Student: The target is a conserved domain protein from Pseudomonas: MTSQNKNWIVRDDRASDVNTLTVAGVVPTTASNTFPMLTVSNTQGGTGQLVLNLTYKTEDYGLQVMGEAQVIYTQPSDPTITSVWIYQDNKLLVGIDDITVIH

The starting binder is a nanobody: EVQLVESGGGLVQPGGSLRLSCAASGFPFFIYFMSWVRQAPGKGLEWIGRINLFGDTLYNPSLKSLVTISRDNSKNTLYLQMNSLRAEDTATYYCARFRLYFPLGYYDDIGGLDYWGQGTTVTVSS

The two are predicted to dock like this:
């Protein structure tokens, strides 16, 4: 299938006191004031797919330095989700079907 | 509550090696960038290096031949391996975490560290 992107992890912690699905990644940044965001797309997924959009917000002050930042999306645990698909600028960035399940 | 607890410090002879540990609790360690920083007696803070979620590291160029940072997300633990220790490496060594979403350049950077441990003291003496 698709190769696993080593800069992304999906963890579904189904313990009753945690109950959280977490999508976390490390993405490039081009300035010290450029911040990545993951948001859910409500309308694009097939059965069992969680679809997210990666965007960047630029604040007013920063240095033009190459770097990296973490980006995180969380929602309540959902065992019906079997894959996560991340888009940037309406193009597929990565698909993740290796979800780490914690009980 | 967030806790970072360093251990493994002590007295070591010049030329020796030492491995420091930092046990993390109270937060989801696996999503955080982490850092080591040291402070020699009477001196300012000196950044040692950082490590991202996936184990990619960036080091202070003046120290990179002497140190290795690693992490074990299954044990919520950050490590600092130090080799070929010298008297000038005598310092208190701190484990610290970066706040989430903070863009980090490919230079040394202690900006964005939002929680620090109490430190562990390393003394290099003959």

Where do they meet?

Tutor: Numbering each chain sequentially, CDR1 and CDR2 cover target strand residues including I9, T22 and V26. CDR3 runs along target V65 to I72 and reaches F35. All structures here are predicted, and every effect reflects a computed assessment of the interface rather than a measurement.

Student: Binder D56 grazes target N7, and Y107 rests on target V65. What does D56I/Y107F do?

Tutor: It is predicted to be neutral, so the starting design remains the current lead. Neither new residue holds a steady contact, suggesting that the old ones are dispensable, although bonds also rearrange elsewhere.

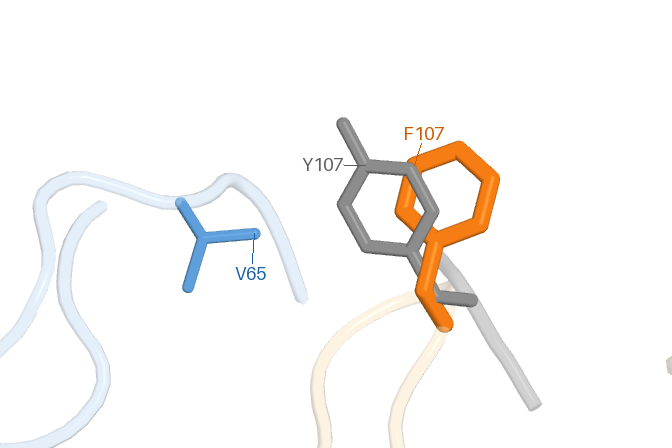
Y107F beside target V65, with the old side chain gray, the new one orange and the target blue. These views use one predicted model apiece and draw its polar contacts as dashes; a bond that most other predictions lack is treated as absent in the text.

Student: Binder Y106 lies against target M66, G67 and E68, hydrogen-bonding to the backbone there. What about Y106D/Y107H?

Tutor: No change in affinity is expected. D106 only brushes target M66, and H107 loses target V65. New hydrogen bonds to target Q70 may compensate.

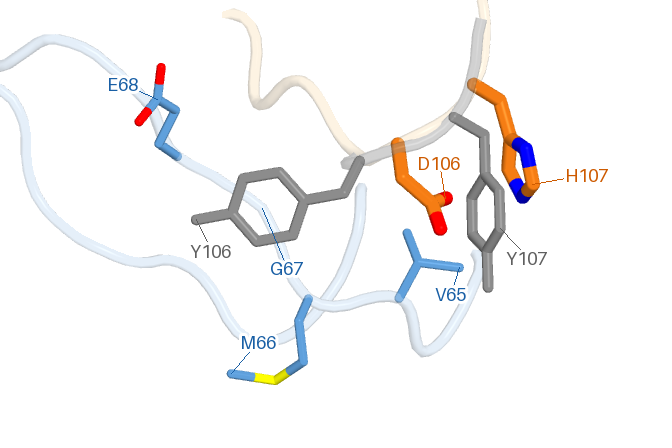
Y106D/Y107H with target V65 through E68.

Student: Binder R99 grazes target Q70, L100 contacts target Q70 and I72, and L104 pairs backbones with target E68. And R99L/L100W/L104E?

Tutor: This variant is predicted to be strongly deleterious. No reliable pose emerges, so contacts cannot explain it. Tryptophan's bulk or the shift toward negative charge might contribute.

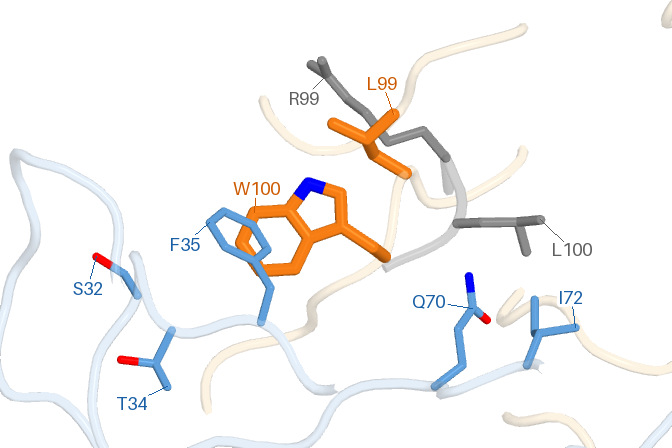
R99L/L100W with target F35, Q70 and I72.

Student: Binder F30 touches target R11 and T22, while F54 covers target K6 through I9, G25 and V26. How does F30L/F54R fare?

Tutor: It is expected to reduce affinity sharply. The binder again cannot be placed with confidence. Putting a charge against nonpolar target I9 and V26 is a plausible cost, though F30L may share the blame.

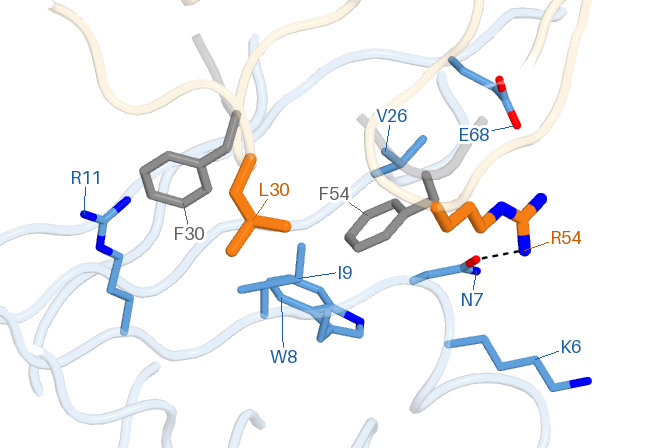
F30L/F54R with target K6 through I9, R11 and V26.

Student: What about F54V/L104D, changing that same phenylalanine and the leucine paired with target E68?

Tutor: The prediction is neutral. The pose shifts, with V54 keeping target K6, N7 and I9 and D104 losing the backbone bond. Binder L53 reaches target I9, and R50 forms a salt bridge with target E68. A smaller hydrophobic residue may suffice at 54 when neighbors compensate.

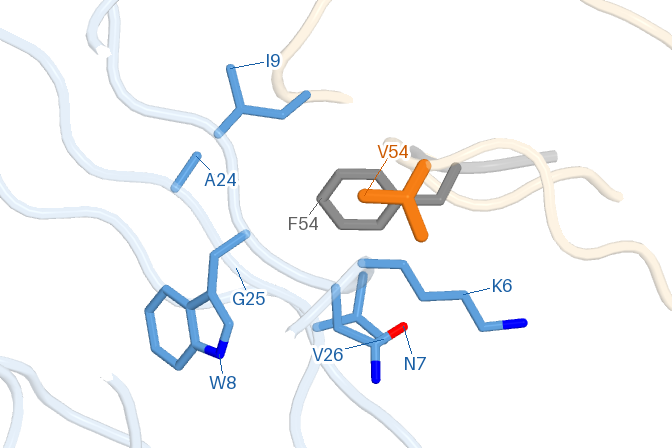
F54V with target K6 through I9 and A24 through V26.

Student: Y106L/Y107M replaces the tyrosines along target V65 to E68. What follows?

Tutor: Predicted affinity stays about the same. Neither replacement keeps a steady contact, which again suggests that these tyrosines contribute little.

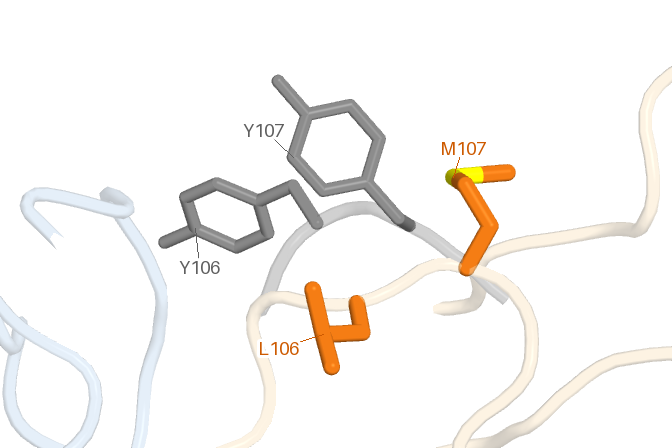
Y106L/Y107M, with the old binder laid onto the new pose and no target residue close enough to draw.

Student: And L100I/L104I, at the leucines meeting target Q70 and I72 and the backbone of target E68?

Tutor: This pair is predicted to be beneficial, and the variant becomes the current lead. Both isoleucines keep the old contacts. Binder F33 and F98 gain backbone hydrogen bonds to target Q70, and at target E68 a salt bridge from binder R50 replaces a hydrogen bond from N52. Beta-branched residues favor an extended backbone, so they may steady CDR3 against the target strand.

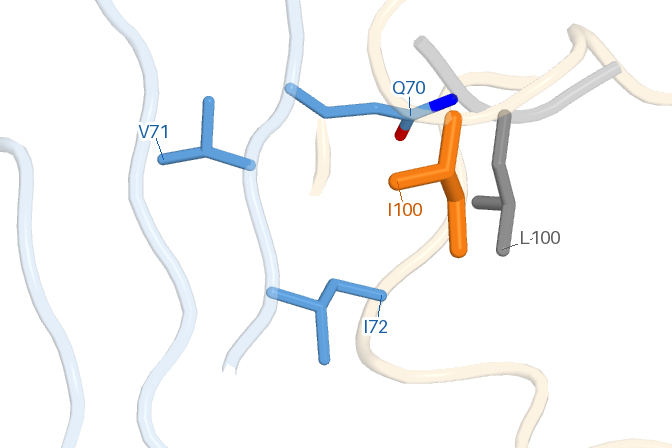
L100I with target Q70, V71 and I72.

Student: Binder F54 now covers target N7, W8, I9 and V26, and I104 pairs with target E68. What does F54N/I104Y do?

Tutor: A large reduction in affinity is expected. N54 hydrogen-bonds to the backbone of target W8 but gives up the packing, Y104 loses its backbone pairing, and the new bonds to target Q70 vanish. One polar bond probably cannot replace nonpolar burial, though either substitution could be responsible.

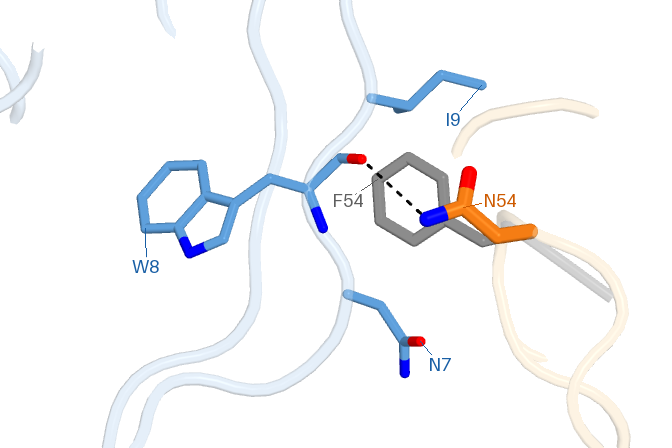
F54N with target N7, W8 and I9, the old binder laid onto the new pose.

Student: Binder I31 touches target A24 and I72, and Y106 still lines target M66 to E68. What about I31S/Y106T?

Tutor: It is predicted to be deleterious. S31 keeps only target I72, and T106 has no steady partner. Since earlier replacements of Y106 are tolerated, lost hydrophobic bulk at 31 is the likelier cause.

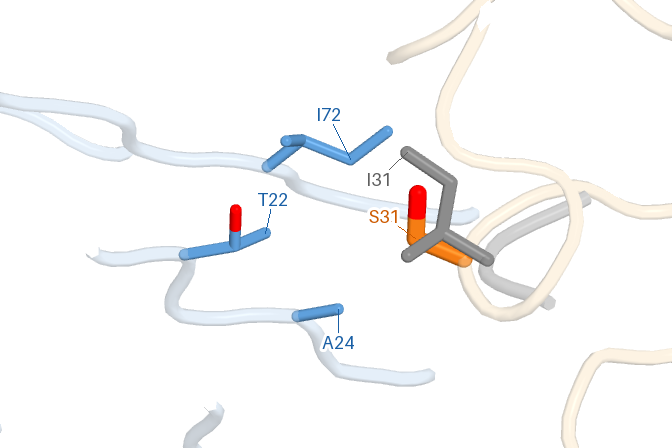
I31S with target T22, A24 and I72.

Student: Binder F98 and Y101 make backbone bonds to target Q70, Y101 also contacts target V71 and I72, and G105 skims target M66 and G67. How does F98Y/Y101G/G105P fare?

Tutor: It is expected to enhance affinity, and all three substitutions join the current lead. Y98 has no steady contact, G101 retains only the backbone pairing with target Q70, and P105 settles on target V65. Proline may stiffen the loop while glycine eases its fit, but their effects cannot be separated from that of F98Y.

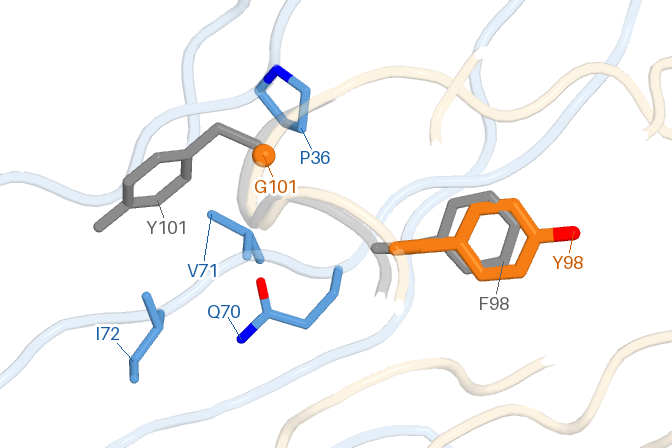
F98Y/Y101G with target P36 and Q70 through I72.

Student: Binder I100 now rests on target Q70, with Y106 along target M66 to E68. And I100T/Y106K?

Tutor: That is predicted to be neutral and is not kept. T100 still meets target Q70, and K106 retains packing and a backbone bond with target M66. That bond needs no aromatic ring, which may explain the tolerance.

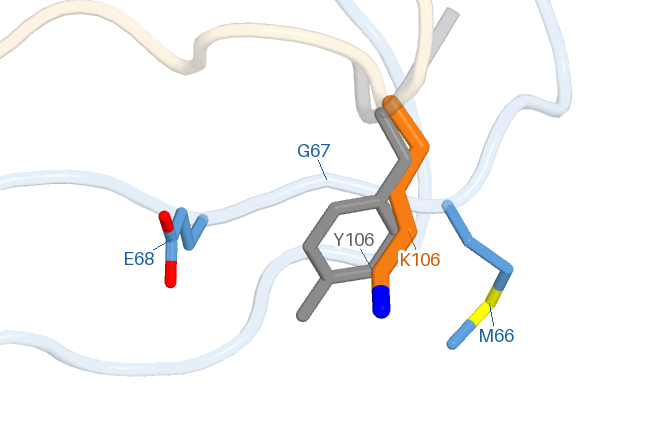
Y106K with target M66, G67 and E68.

Student: Binder Y98 has no steady partner, I100 touches target Q70, and P105 touches target V65. What does Y98F/I100L/P105I do?

Tutor: It is expected to reduce affinity. The contacts do not show why, since I105 keeps target V65 and L100 even adds target I72. Losing proline's restraint on the loop is one possibility.

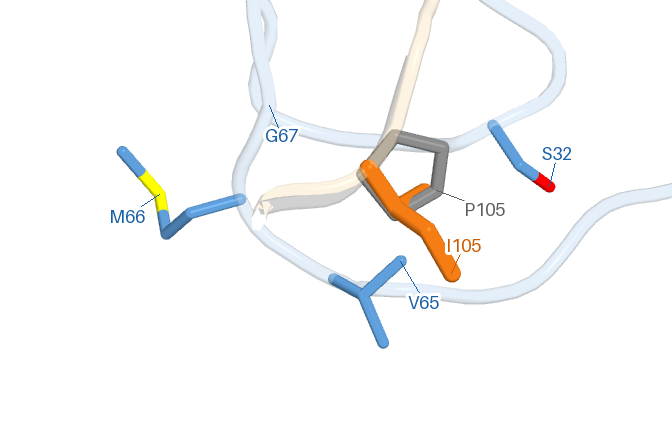
P105I with target S32 and V65 through G67.

Student: L58A/I100L/D109S changes the same contact with target Q70, plus two binder residues lacking steady contacts. What happens?

Tutor: The predicted effect is neutral, leaving the current lead in place. L100 still lies on target Q70. Leucine thus seems acceptable here, which points toward P105I or Y98F in the previous variant.

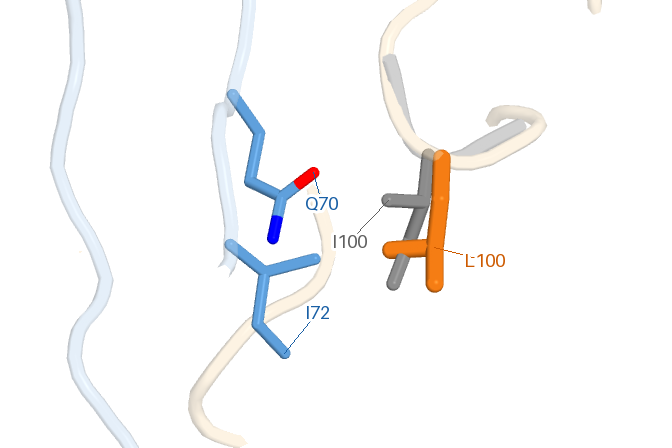
I100L with target Q70 and I72.

Student: Binder I104 and Y106 pair backbones with target E68 and M66, respectively. What about I104V/Y106R?

Tutor: Affinity is expected to hold level, so the current lead stays. Both backbone bonds survive, though the salt bridge from binder R50 is lost. Valine is beta-branched like isoleucine and probably supports the same conformation.

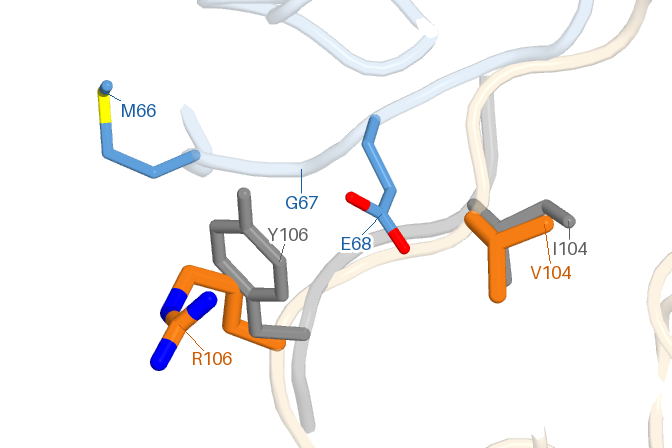
I104V/Y106R with target M66, G67 and E68.

Student: Binder I31 touches target I72, and P103 nestles among target T29, S32, T34 and F35. How does I31W/P103I fare?

Tutor: The prediction is strongly deleterious. W31 spreads onto target I9, R11, T22 and A24, but I103 loses target F35, and binder F33 and L53 lose target A69 and V26, respectively. The larger side chains may unsettle the surrounding fit, so extra contacts need not mean a better interface.

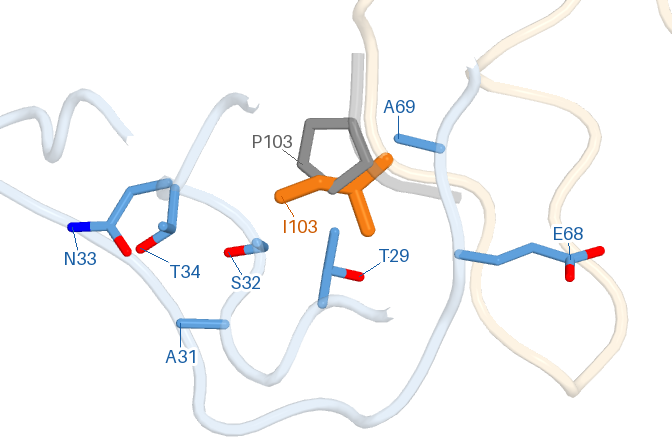
P103I with target T29 and A31 through T34.

Student: And P103Y/I104G, changing that proline by target F35 and the isoleucine paired with target E68?

Tutor: It is expected to reduce affinity greatly. Y103 leaves the proline's site and takes over the bond to target E68, while G104 merely skims target M66 and G67. Binder F102 loses target F35, and P105 loses target V65. The loop appears to slip out of register, which either substitution could cause.

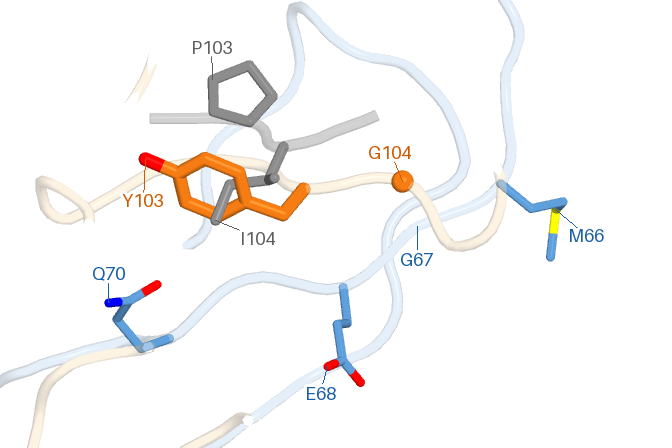
P103Y/I104G with target M66 through E68 and Q70, the old binder laid onto the new pose.

Student: Which design comes out best overall?

Tutor: The one carrying F98Y/L100I/Y101G/L104I/G105P, whose modelled interface improves on the start and is moderately confident: EVQLVESGGGLVQPGGSLRLSCAASGFPFFIYFMSWVRQAPGKGLEWIGRINLFGDTLYNPSLKSLVTISRDNSKNTLYLQMNSLRAEDTATYYCARYRIGFPIPYYDDIGGLDYWGQGTTVTVSS

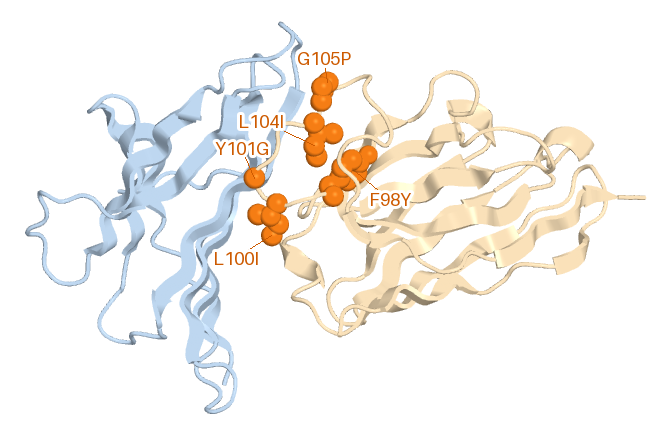
The final complex, with the target pale blue, the binder pale orange and the changed side chains as orange spheres.

Student: So what does this target want from a binder?

Tutor: The predictions favor a CDR3 that pairs its backbone with target Q70 and E68 through binder 101 and 104. Glycine suffices at 101, and isoleucine or valine suits 104, flanked by prolines at 103, against target F35, and 105, against target V65.

They also favor hydrophobic residues at binder 31, on target I72, and 54, on target I9. Binder F30, F33 and L53 add packing, and R50 pairs with target E68. Binder 106 and 107 tolerate varied chemistry, and 100 accepts isoleucine, leucine or threonine.

They disfavor polar or charged residues at 54, serine or tryptophan at 31, tryptophan at 100, glycine or tyrosine at 104, and replacing either proline. Each preference is an inference, because every variant combines substitutions.